# Antibody swaps against a YdhG-like protein

The target is a YdhG-like domain-containing protein from Bacillaceae.

Target sequence: MERTNKRFDDYLQQIPEQSRATIQTLNQIVVDIFGESERSIWEGTFWGGSEQTIIGYGDFKYKRSDKKQVEWFMVGVALQKNYYSYYINAIDGKQYLVKKYAGKLGKVRIGASSISFKKIEDLNIETMKEIIQIAYAQTLNT

Starting antibody Fv, numbered sequentially along each chain: VH: QVQLVQSGAEVKKPGASVKVSCKASGYTDNFYDWHWVRQAPGQGLEWMGYILVGFDETKYNEKFKGKATMTSDTSASTAYMELSSLRSDDTAVYYCARGADLDTGDLAYWGQGTTVTVSS VL: DIVMTQSPSTLSASVGDRVTITCKASQSDDFGVAWYQQKPGKAPKLLISDTSNLESGVPSRFSGSGSGTEFTLTISSLQPDDFATYFCQQNASDSPTFGQGTKLEIK

Co-folded model of the target and the binder:
Amino acid sequence: MERTNKRFDDYLQQIPEQSRATIQTLNQIVVDIFGESERSIWEGTFWGGSEQTIIGYGDFKYKRSDKKQVEWFMVGVALQKNYYSYYINAIDGKQYLVKKYAGKLGKVRIGASSISFKKIEDLNIETMKEIIQIAYAQTLNT
Amino acid sequence: QVQLVQSGAEVKKPGASVKVSCKASGYTDNFYDWHWVRQAPGQGLEWMGYILVGFDETKYNEKFKGKATMTSDTSASTAYMELSSLRSDDTAVYYCARGADLDTGDLAYWGQGTTVTVSS
Amino acid sequence: DIVMTQSPSTLSASVGDRVTITCKASQSDDFGVAWYQQKPGKAPKLLISDTSNLESGVPSRFSGSGSGTEFTLTISSLQPDDFATYFCQQNASDSPTFGQGTKLEIK
Repeated sequence: MERTNKRFDDYLQQIPEQSRATIQTLNQIVVDIFGESERSIWEGTFWGGSEQTIIGYGDFKYKRSDKKQVEWFMVGVALQKNYYSYYINAIDGKQYLVKKYAGKLGKVRIGASSISFKKIEDLNIETMKEIIQIAYAQTLNT
Repeated sequence: QVQLVQSGAEVKKPGASVKVSCKASGYTDNFYDWHWVRQAPGQGLEWMGYILVGFDETKYNEKFKGKATMTSDTSASTAYMELSSLRSDDTAVYYCARGADLDTGDLAYWGQGTTVTVSS
Repeated sequence: DIVMTQSPSTLSASVGDRVTITCKASQSDDFGVAWYQQKPGKAPKLLISDTSNLESGVPSRFSGSGSGTEFTLTISSLQPDDFATYFCQQNASDSPTFGQGTKLEIK
């Protein structure tokens, strides 16, 4: 996965029309906290060979087991085939921050570092904003 | 090509312990959950738990708490699962597995399995 | 925990048959199931994710459907390579559970 120079507006025109309003809402929630200058479109092959396009916000770096430094985002937004995902790389103690909010996010699936939902109405937006604010604060401390 | 390669078959006596390893080869990230799945002879698949590599976060199926201990070595791209106080009904094939994506528990990648045989 | 119950436990069929395997979840969720194929002595292979998403390299004769608590795997025209054991799996949480399996045998 690598950061691209693709514009967000071009990305929106490339996704199905029925998903554009939701993606724009999810994007705006993050932009209101991180700022547009923190947003980039990420593309490439994920671990395990899946091709992905992710809207990334903020900067995050980690080291792989082969000692290679990896550039990443702190918050991500993705359109998956049958759902939407937020990715939150913020940490709280020994776990990803999203684990602390299990049961508080609405009708969602909580993965290791992800929050997945079928439609925007399934997501508790105020709780999601709180998570994104904490993630943003962590980017300022690193 | 990403592959999960497990340690070889083990024969143990009751009361012993065993530590199974699972090494990712090829291109890997350190922030994915590694799942362990048991299959006793002639039986179905049982999810045992996961470890989130890099943070040592674990979640165990309640059935395996106190029996299984999951650890990792991020510098070696290796996850470990140790079984303690072995009994004959711990005889099974043990798989490690990982998802293809950050946000699913769908297990796209599987190790070849490690047969653990517990007999007197 | 979500209990997954497959039916039938064993299915006998001939090459060219259309077969259907059913999986019932103890609770409804929006994210559905995954389906796996396992041959003797081999690790399971992911066929279908998110109820209906066919994994890369899986033949188009495989399909998945369902919602709520009931899900199906369908093989439209059974081939010799399809005789195996099939498992469904829920992933509504980070604690997946498997159905007990369906053995598909040659008649």

Every structure and binding outcome described here is computed, not measured.

## Heavy and light loops around the site

What happens with VH Y27F and VH E57Q? The mutant is predicted to bind about as well as the starting design, which remains the parent for further swaps. Without its hydroxyl, the VH 27 ring shifts from target R64 to G48. VH Q57 keeps target Q95 but leaves K99, and VH T28 loses its contacts, all at no evident net cost.

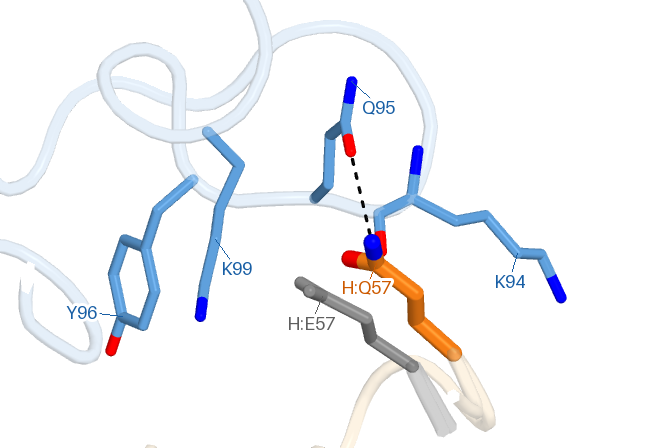
VH E57Q near target Q95 and K99, with the old side chain gray, the new one orange and target residues blue. Dashes in these pictures mark polar contacts in a single prediction; a bond that most other predictions lack is treated as absent in the text.

How do VL F31S and VL D50M fare? They come out far behind in the prediction. In the parent, VL F31 lies against target Y83, R109, S116, F117 and K118, while VL D50 hydrogen-bonds to N82 and forms a salt bridge with K118. The model cannot place the mutant reliably; losing the ring, the charge or both could be responsible.

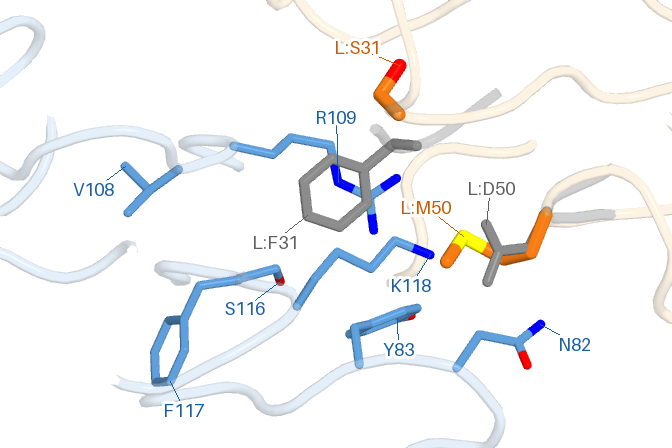
VL F31S and VL D50M laid onto the parent's pose, near target N82, Y83 and K118.

What about VH D101S with VL S52L? Predicted binding is essentially unchanged, so the parent stays. VH 101 trades a hydrogen bond to target S50 for contact with F46, and VH E57 gains a salt bridge to target K99, which may compensate. Neither residue at VL 52 touches the target consistently.

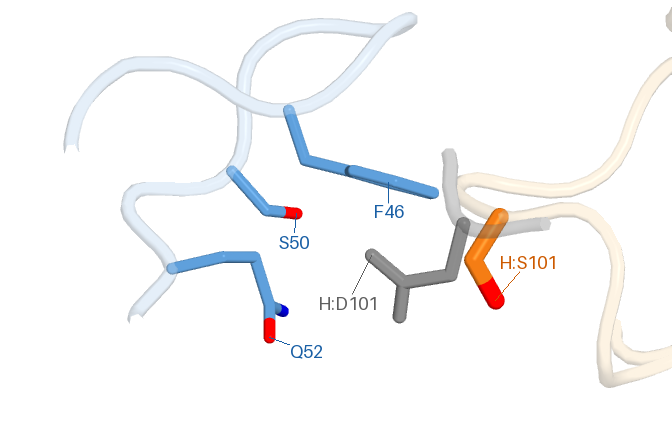
VH D101S near target F46, S50 and Q52.

Do VH T28G and VL D30T change anything? The mutant comes out level and is set aside. Glycine gives up packing against target W47 and a hydrogen bond to S65. VL T30 loses a salt bridge to target K107, but also removes a negative charge near target D122, so those effects may cancel.

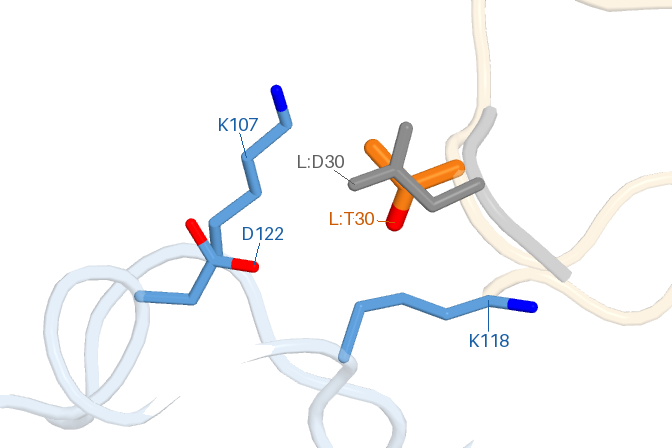
VL D30T near target K107, K118 and D122.

What do two acids, VL F31D and VL N91D, do? They are predicted to impair binding severely, leaving no dependable pose. VL N91 only grazes target R109 in the parent. Although target R109 and K118 are positive, their long carbon stems offer a surface that probably suits the VL F31 ring better than a short carboxylate.

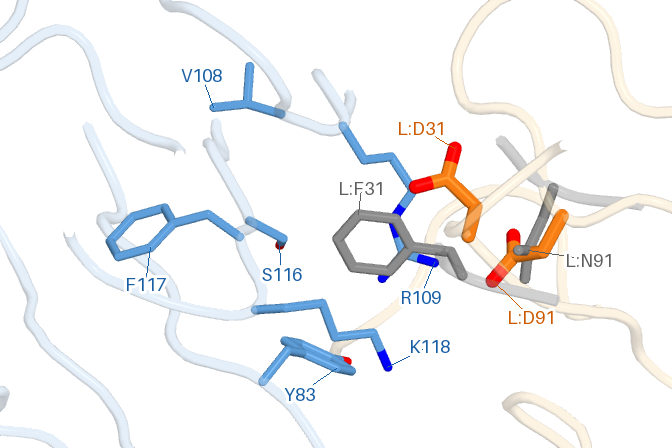
VL F31D and VL N91D overlaid on the parent's pose, near target R109 and K118.

And if VL F31D is paired with VH T28F? This mutant is also much less likely to bind, by the model. No trustworthy pose shows whether phenylalanine fits where threonine meets target W47 and S65. The shared loss of VL F31 is the likelier cause.

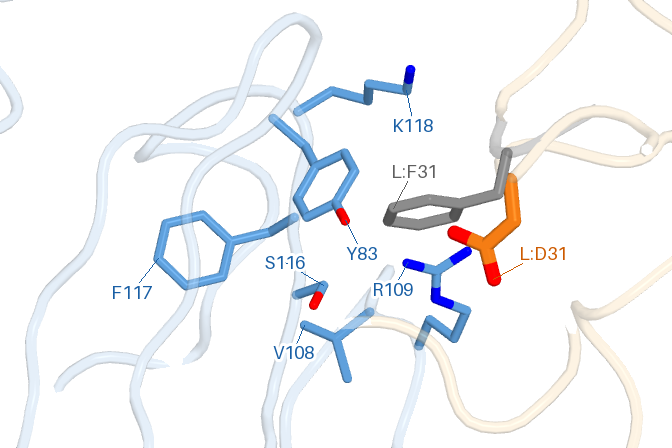
VL F31D laid onto the parent's pose, near target Y83, R109 and F117.

## CDR-H3 and the surrounding loops

Where do VH T28N and VH L102M land? They roughly tie with the parent in the prediction and are not kept. VH N28 moves from target W47 and S65 to Y62 and R64. VH 102 leaves target F46 and Y87 for W47, and its backbone hydrogen-bonds to A112 and S114. The exchange appears to be an even one.

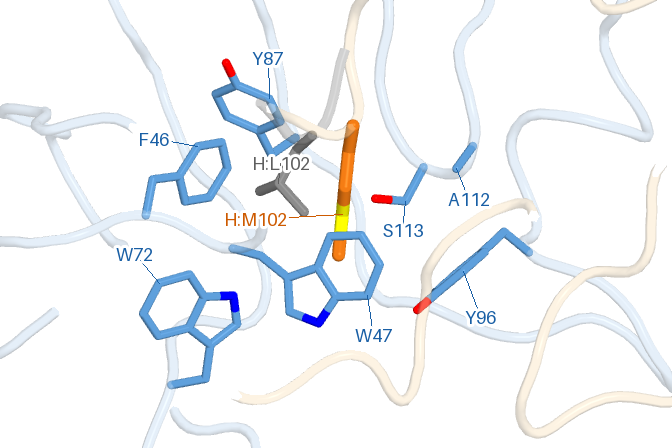
VH L102M near target F46, W47, Y87 and A112.

What follows from VH A100I with VL F31N? Predicted binding falls sharply, and the model finds no convincing placement. VH A100 only brushes target F46, W47 and S50, though a branched isoleucine might crowd them. Polar asparagine is probably also a poor substitute for the VL F31 ring.

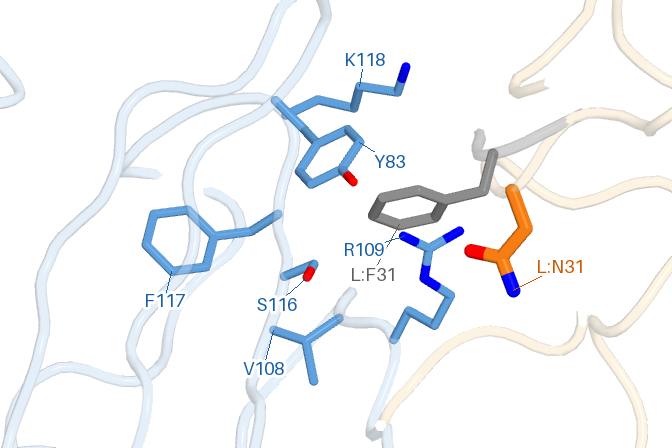
VL F31N overlaid on the parent's pose, near target Y83, R109 and F117.

How do two serines, VH T28S and VL D30S, compare? The prediction hardly moves, and the parent stands. VH S28 lets go of target W47 and S65, and VL S30 loses the salt bridge to target K107. Both original side chains again seem dispensable.

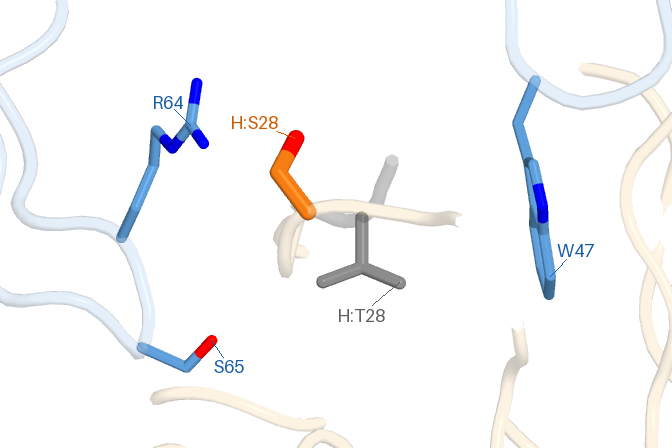
VH T28S near target W47, R64 and S65.

What does VH Y27F do alongside VL F31P? The pair comes out far behind, with no reliable predicted pose. VH Y27F, beside target R64, is tolerated in an earlier mutant, so suspicion falls on proline. It removes the aromatic surface facing target Y83 and F117 and may distort CDR-L1.

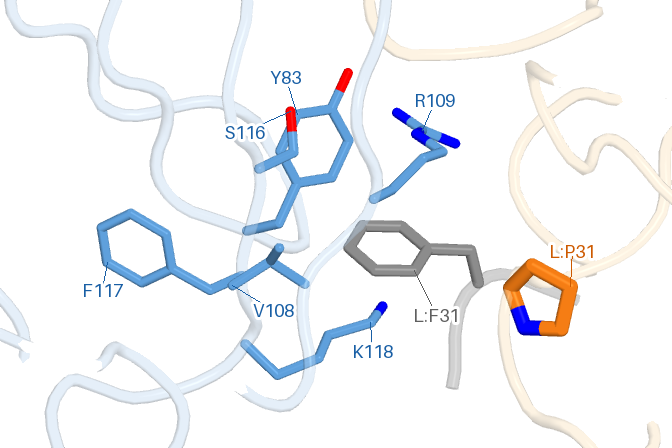
VL F31P laid onto the parent's pose, near target Y83, F117 and K118.

What comes of VH L102E with VL N53D? These swaps are predicted to improve binding greatly, and the mutant becomes the parent. Where leucine simply rests against target F46 and Y87, VH E102 keeps Y87 and hydrogen-bonds to the backbone of A112, S113 and S114, as well as both serine side chains. Backbone NH groups and hydroxyls are natural partners for a carboxylate, which the methionine tried earlier lacks.

VL D53 keeps asparagine's hydrogen bond to target N82 and adds a salt bridge to its contact with K81. Either swap, or both, could account for the gain.

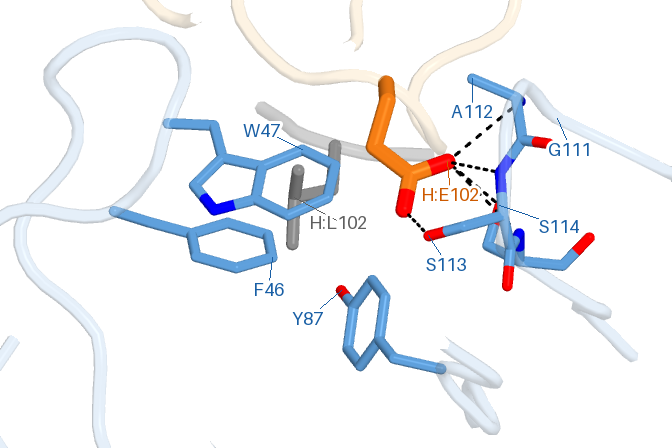
VH L102E near target Y87, A112, S113 and S114.

## CDR-H1 and CDR-L1

How does this parent respond to VH T28N and VL F31P? By the model, the mutant is far less likely to bind and cannot be placed with confidence. VH T28 now only skims target S65, whereas VL F31 holds its usual patch plus V108. Proline is again the probable cause, even with the new acids present.

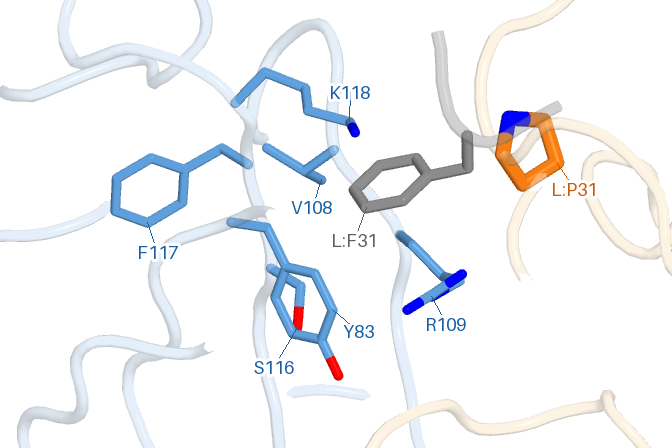
VL F31P overlaid on the new parent's pose, near target Y83, V108 and R109.

What if two phenylalanines change together, as VH F31I and VL F31L? Predicted binding holds about steady, and the parent is retained. VH I31 keeps the contacts with target W47, Y62 and Y96. VL L31 covers less of its patch, touching only target R109 and F117. Set beside the polar and proline swaps, this suggests that VL 31 needs hydrophobic bulk more than a ring.

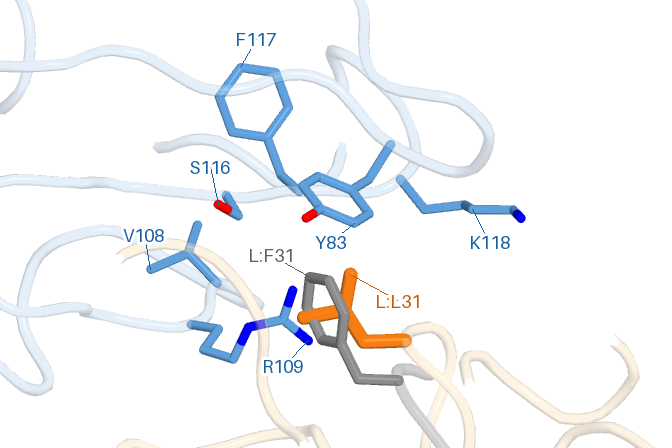
VL F31L near target Y83, R109 and F117.

What is the effect of VH T28K with VH Y32L? The mutant comes out ahead in the prediction, and both swaps are kept. Where threonine only grazes target S65, VH K28 hydrogen-bonds to it through the backbone and lies against R64 and D66. VH L32 settles against target W47 and G48, whereas this parent's tyrosine has no stable contact. Closer packing along CDR-H1 plausibly helps, but neither swap is tested alone.

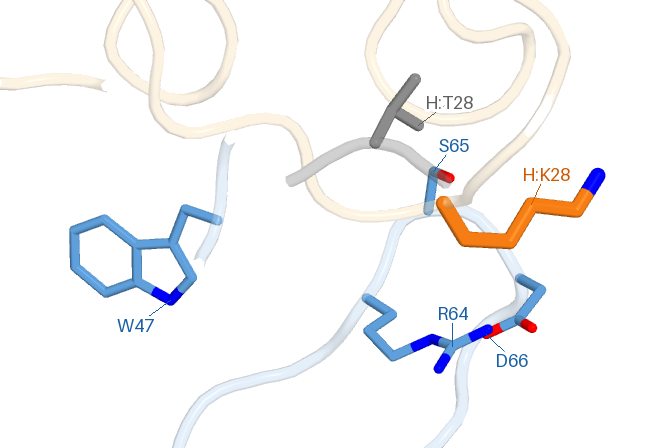
VH T28K near target R64, S65 and D66.

## The whole interface

The best design carries VH T28K, VH Y32L, VH L102E and VL N53D. It comes out far ahead of the start in the prediction, with a confidently modelled interface.

Its sequence: VH: QVQLVQSGAEVKKPGASVKVSCKASGYKDNFLDWHWVRQAPGQGLEWMGYILVGFDETKYNEKFKGKATMTSDTSASTAYMELSSLRSDDTAVYYCARGADEDTGDLAYWGQGTTVTVSS VL: DIVMTQSPSTLSASVGDRVTITCKASQSDDFGVAWYQQKPGKAPKLLISDTSDLESGVPSRFSGSGSGTEFTLTISSLQPDDFATYFCQQNASDSPTFGQGTKLEIK

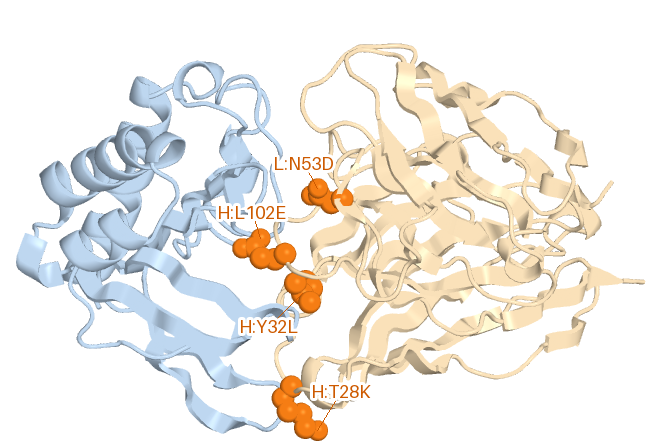
The whole final complex, with the target pale blue, the binder pale orange and side chains that differ from the start as orange spheres.

The predictions favor a sizeable hydrophobic side chain at VL 31, phenylalanine or leucine, against target R109 and F117. They also favor a pair of acids: glutamate at VH 102 for the hydrogen-bond donors of target A112 to S114, and aspartate at VL 53 beside target K81 and N82. In CDR-H1 they prefer lysine at VH 28, along target R64 to D66, together with leucine at VH 32 against target W47.

VH D103 hydrogen-bonds to target S85 and Y87, VH F55 covers target I91 and Y96, and VL D94 pairs with target K99, although no swap tests their importance. VH 27, VH 57, VH 101 and VL 30 tolerate modest changes.

Avoid small polar residues, aspartate and proline at VL 31: every mutant carrying one, always with a second swap, is predicted to bind far worse. Nearby positive residues alone seem too little reason to introduce an acid where the target offers a packing surface.